Substitutions in a minibinder against a bacterial PC4 domain protein

The target is a bacterial transcriptional coactivator p15 (PC4) C-terminal domain-containing protein.

Target sequence: MKQVAQLDVTDNKRLVLSIGEFRGAERVDLRQYVKVKDTDEYIPTPKGINFSAEWIDDFVKMVEKLKEN

Starting binder sequence: SEAEALAKELVAAILENFSEDEKEEFKQVIREALKEAEEEGDEGFVEAFADKFQDMMEKNGDPGFGSIVAEAVRSMPPAQKRALREALKELLKQ

A model of the two together, with the target as the first chain:
Amino acid sequence: MKQVAQLDVTDNKRLVLSIGEFRGAERVDLRQYVKVKDTDEYIPTPKGINFSAEWIDDFVKMVEKLKEN
Amino acid sequence: SEAEALAKELVAAILENFSEDEKEEFKQVIREALKEAEEEGDEGFVEAFADKFQDMMEKNGDPGFGSIVAEAVRSMPPAQKRALREALKELLKQ
Repeated sequence: MKQVAQLDVTDNKRLVLSIGEFRGAERVDLRQYVKVKDTDEYIPTPKGINFSAEWIDDFVKMVEKLKEN
Repeated sequence: SEAEALAKELVAAILENFSEDEKEEFKQVIREALKEAEEEGDEGFVEAFADKFQDMMEKNGDPGFGSIVAEAVRSMPPAQKRALREALKELLKQ
């Protein structure tokens, strides 16, 4: 999967947005990564969501509702 | 080492939210991958583990995490793959 964006939540946690192909379908993954102590390396955690790229526009609309409130 | 630290932290992250039944299922994935890749070295082990872990996570309703971990382990340098194999073998002793 290709990383398209990240948000540094804390000094050791990131929210990573990725897109890529999985078993013939294009998937979006939004996931927490955590920094390994005493390194500059991040690893994925189970805290995330994965959905079909066909839903990207709907996801954007859903997120935009937060700005309306 | 750095490779050992990365492997241990990845295993810990995988286990973070597993129930006791999922932990036992995960251990079975490790046992099957070790048996399947008995003579294929660290590369063969990681390929078998990635496939079986991905199947487990799909069955358990988390294909996204399954695919992310599978890609991560397949992309590891050889030293990290060796460290992962050893960390997973150590988990079976618990």

All structures and effects on binding described here are computed predictions, not laboratory measurements.

In the model, E9F appears to leave the binder worse at binding the target than the starting design, which serves as the initial reference. E9, in helix 1 of the binder, rests against target V36. With phenylalanine there, the complex cannot be placed reliably, so no particular contact explains the loss. The substitution is dropped.

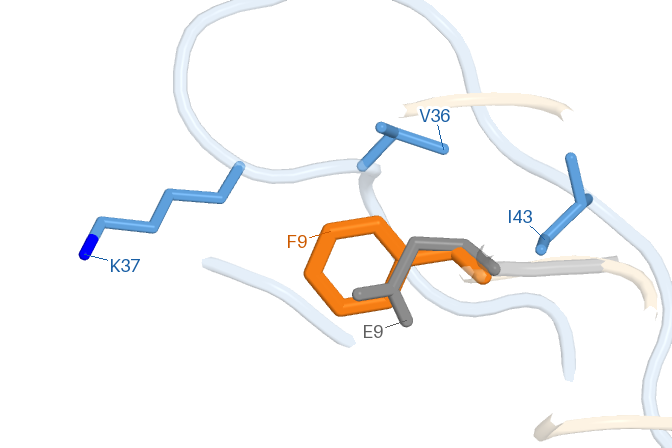
Close-up of E9F, with the old side chain in gray, the new one in orange and target residues V36, K37 and I43 in blue. Here and below, any dashes link polar atoms that lie close in one sampled model; the description keeps to bonds found in a majority of the models.

When F65Y is put into helix 4, predicted affinity rises sharply. The phenylalanine lies against target R31, T45 and P46. Tyrosine keeps these contacts, adds packing against target P44 and forms a hydrogen bond to its backbone. Since the side chains differ only by a hydroxyl, that bond is the likely source of the gain, securing a ring that already fits. This variant becomes the reference.

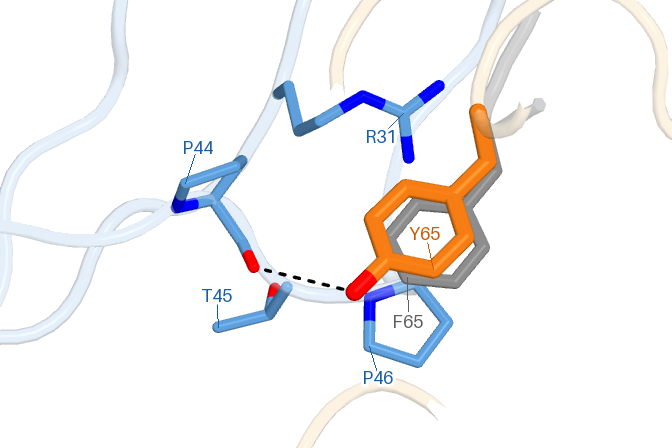
F65Y beside target R31, P44, T45 and P46.

E9Y leaves the design about as good a binder in the prediction. Tyrosine retains the glutamate's contact with target V36 and reaches target K37, while binder L10 loses contact with target I43, so gain and loss may cancel. The result also suggests that an aromatic ring alone does not account for the E9F penalty. The reference keeps E9.

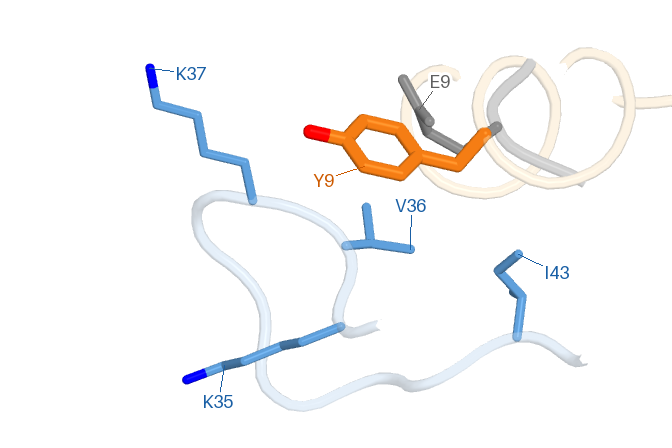
E9Y with target K35, V36, K37 and I43.

In the E58Q variant, the modelled interaction is essentially preserved. E58, in helix 3, forms a salt bridge with target R23, and glutamine replaces it with a hydrogen bond to the same arginine. A neutral polar partner seems to serve about as well as a charged one here. The reference is unchanged.

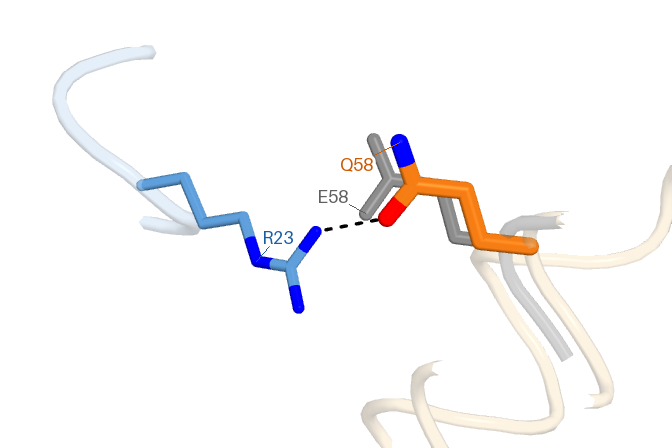
E58Q next to target R23.

The G64Q variant, modelled with the target, is a much weaker binder. G64, in helix 4, only grazes target D29, R31 and N50. Glutamine packs against N50, and elsewhere binder I68 gains contact with target R31 while binder L10 loses target P44. A long side chain probably crowds this close approach and shifts how the binder sits. Glycine is retained.

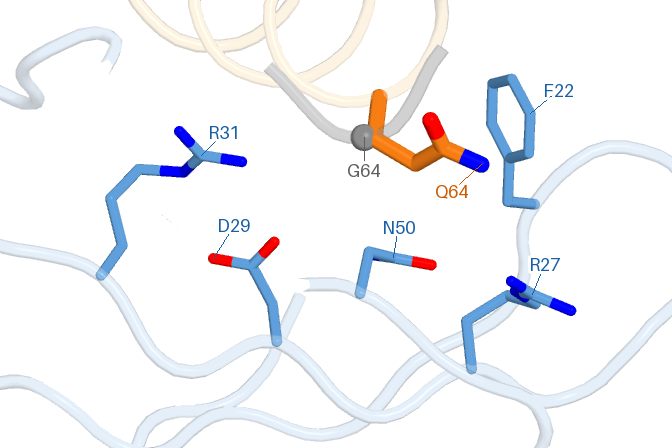
G64Q among target F22, R27, D29, R31 and N50.

G64A also appears to weaken binding in the model, though less severely. Alanine likewise meets target N50, while binder L6 picks up target I43 and binder I68 picks up target R31, yet the added contacts bring no net benefit. That even a methyl group is penalized suggests that the position needs glycine's small size or its backbone freedom. G64 stays.

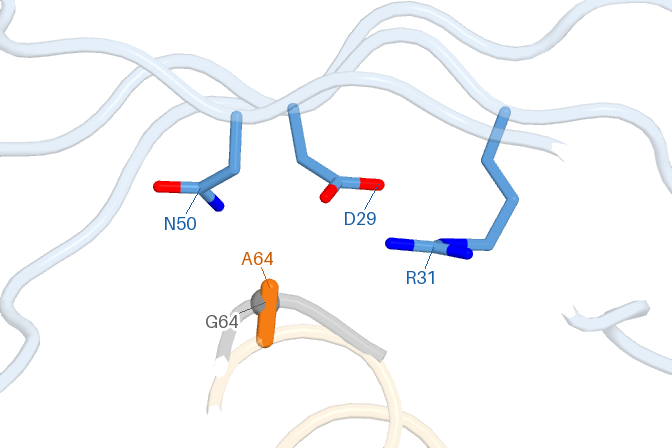
G64A with target D29, R31 and N50.

With Y65R in the binder, predicted affinity falls steeply. The reference tyrosine lies across target R31 and the P44 to P46 loop segment, hydrogen bonding to the P44 backbone, whereas the arginine variant yields no dependable binding geometry. Losing the ring and its hydroxyl is a plausible cause, as is bringing a positive charge near target R31. Y65 is kept.

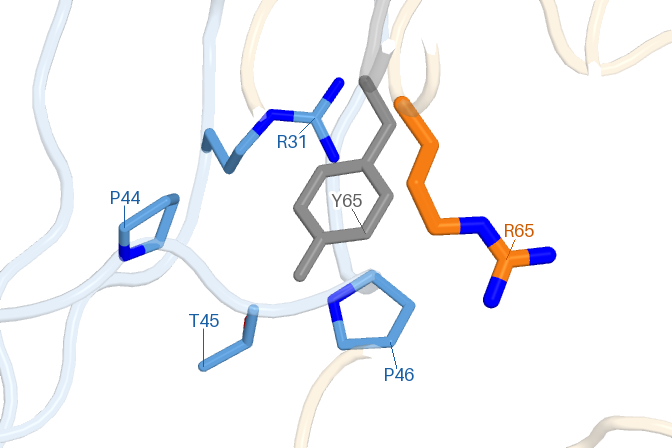
Y65R beside target R31, P44, T45 and P46.

E71K leaves the design a far weaker binder in the prediction. E71, in helix 4, packs against target M1 and forms a hydrogen bond with its backbone, while lysine makes only glancing contact. Unlike a carboxylate, a charged lysine side chain cannot accept a hydrogen bond, which probably loosens the hold on this end of the target chain. The substitution is discarded.

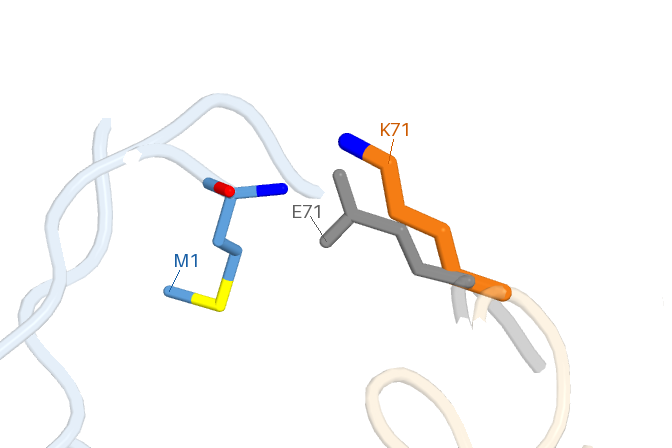
E71K next to target M1.

In the L6I variant, the computed interaction is strengthened. At this helix 1 position, both leucine and isoleucine sit against target V36 and E41, so the contacts do not explain the improvement. Isoleucine branches closer to the backbone and may simply match the shape of this target loop better. The reference now carries L6I/F65Y.

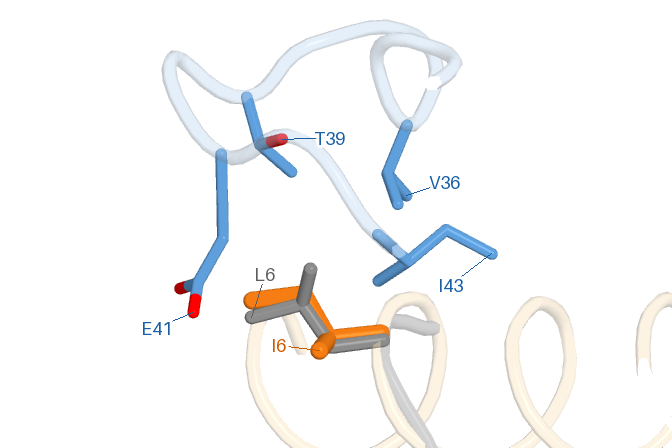
L6I with target V36, T39, E41 and I43.

Modelled in the complex, the E9A variant seems no different as a binder. Alanine still touches target V36, as the glutamate does. This suggests that the contact needs only the part of the side chain nearest the backbone, and that the carboxylate contributes little. The substitution is not carried forward.

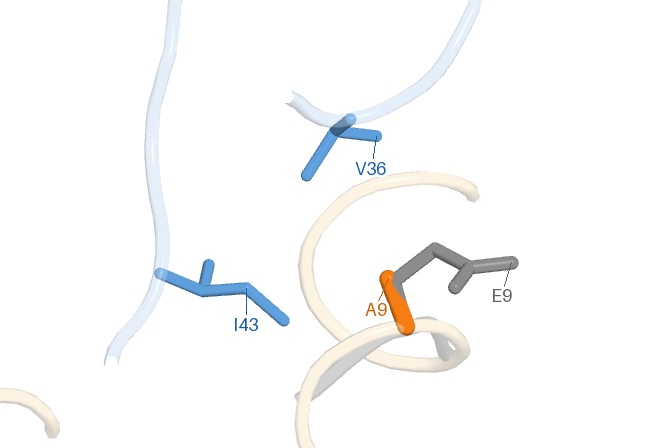
E9A beside target V36 and I43.

In the model, A13E appears to make binding neither better nor worse. A13, in helix 1, lies just within reach of target I43, P44 and P46, and glutamate extends to pack against target V34 and T45. The cost of bringing a charge to a largely nonpolar surface may offset the extra packing. The reference keeps alanine.

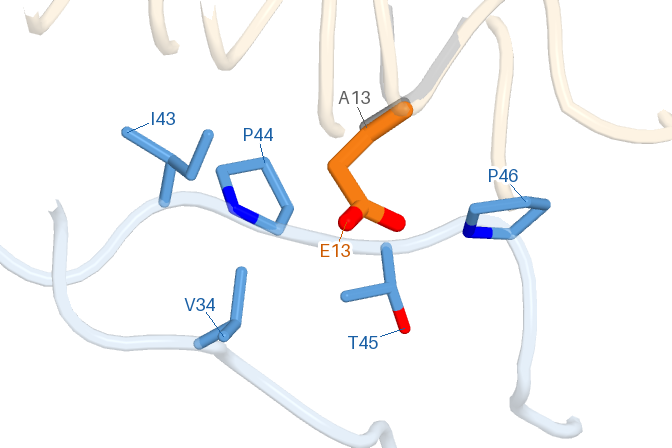
A13E with target V34, I43, P44, T45 and P46.

When A13I is introduced instead, predicted affinity roughly holds. Isoleucine turns the alanine's marginal contact into packing against target I43 and T45, but nearby binder L10 loses its contact with target P44. Added bulk here seems to redistribute the packing without improving it, and A13 again remains.

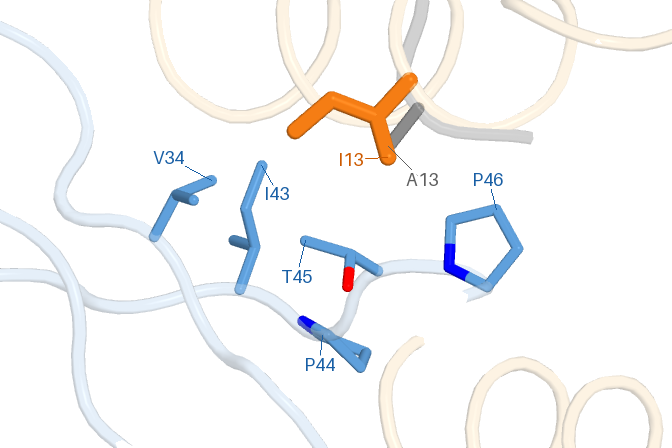
A13I with target V34, I43, P44, T45 and P46.

V69M is predicted to leave the design a weaker binder. V69, in helix 4, only brushes target P44, whereas methionine packs against it. Binder P63 and A72 also gain contact with target F22 and P44, respectively, but binder L10 comes away from both target I43 and P44. The longer side chain may push this leucine off the loop, trading away more useful packing than it adds. Valine is retained.

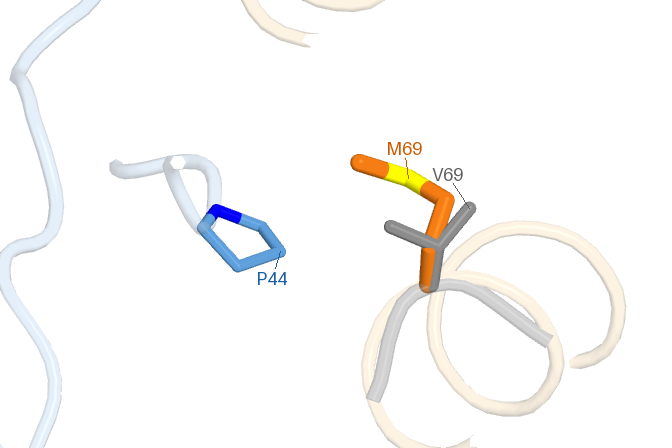
V69M next to target P44.

In the A72Y variant, the modelled interaction is strengthened. A72, in helix 4, scarcely reaches target P44. Tyrosine packs against target I43 and P44 and forms a hydrogen bond with target E41. It appears to fill unused space, offering its ring to the nonpolar residues and its hydroxyl to the acidic one. The reference becomes L6I/F65Y/A72Y.

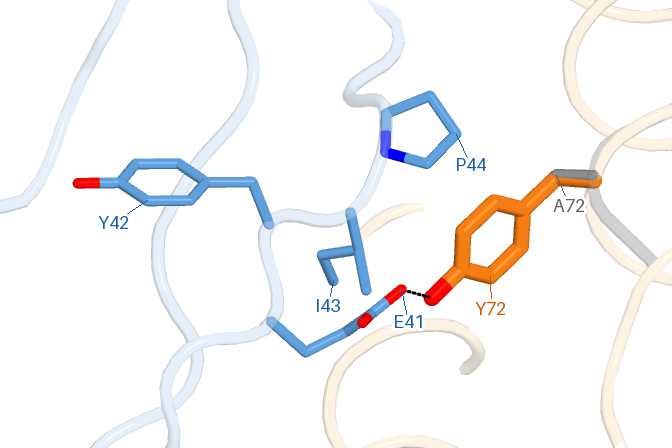
A72Y beside target E41, Y42, I43 and P44.

E9A, modelled again on this new reference, gives a seemingly equivalent binder. Contact with target V36 survives the shortening of the side chain, as before. Binder Q54 loses its contact with target F22 without evident cost, which suggests that this contact is a minor one. E9 stays in place.

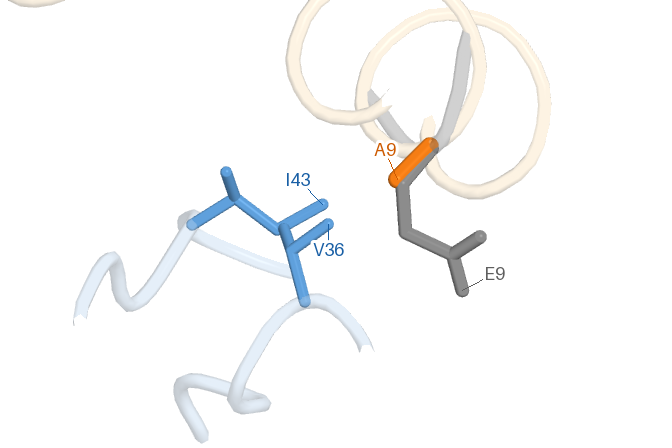
E9A with target V36 and I43.

In the model, S67W appears to leave binding about where it was. S67, in helix 4, touches target F22, and tryptophan spreads across target M1, G20, F22, R27 and N50. Binder I68 also gains target R31, but binder E71 loses its hydrogen bond to the target M1 backbone. That loss may cancel the broader packing, consistent with the penalty for E71K. The substitution is not adopted.

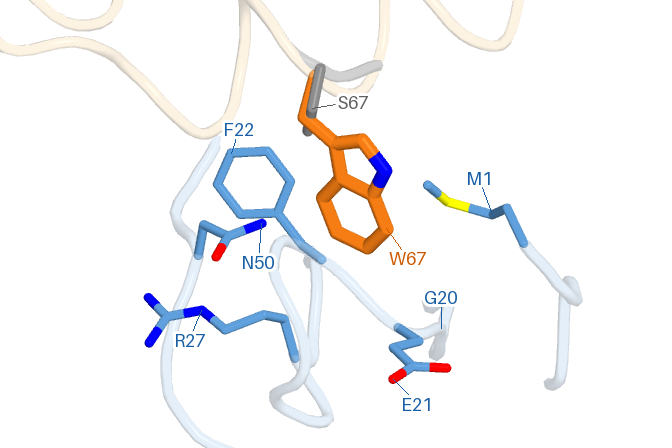
S67W among target M1, G20, E21, F22, R27 and N50.

The best design overall is L6I/F65Y/A72Y. It is predicted to bind far better than the starting design, and its interface is modelled with confidence.

Final binder sequence: SEAEAIAKELVAAILENFSEDEKEEFKQVIREALKEAEEEGDEGFVEAFADKFQDMMEKNGDPGYGSIVAEYVRSMPPAQKRALREALKELLKQ

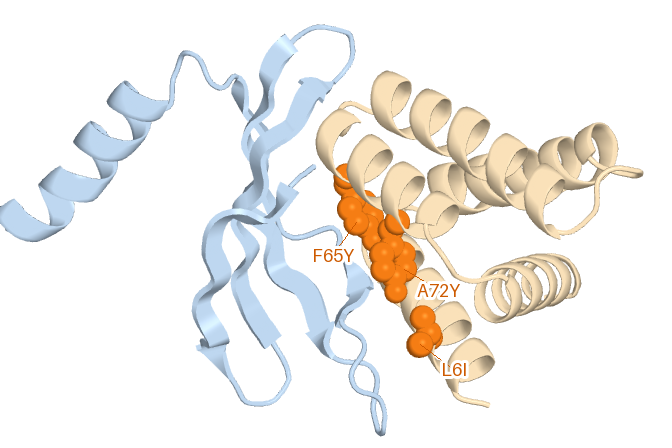
The whole final complex, with the target in pale blue, the binder in pale orange and the side chains changed by L6I/F65Y/A72Y as orange spheres.

The predictions favor a binder that covers the target surface from V36 to K47 with helices 1 and 4. Tyrosines suit binder positions 65 and 72, where each combines ring packing around target P44 with a hydrogen bond, to the P44 backbone and to target E41, respectively. Aliphatic side chains complete the patch: binder I6, preferred over leucine, against target V36 and E41, binder L10 against target I43 and P44, and binder I68 against target M1, D29 and P44. Glutamate at binder position 71 holds the target M1 backbone. Binder E16 and E58 form salt bridges with target K47 and R23, although the former is untested and the latter can give way to a glutamine hydrogen bond.

The predictions disfavor replacing binder G64 even with alanine, placing arginine at position 65 or lysine at position 71, and lengthening V69 to methionine. Binder position 9 accepts glutamate, alanine or tyrosine, though phenylalanine fares worse in the starting design, and the larger residues tried at positions 13 and 67 bring no gain. Added contact alone is therefore a poor guide for this target, and the larger side chains that improve predicted binding are those that add a hydrogen bond while leaving the existing contacts intact.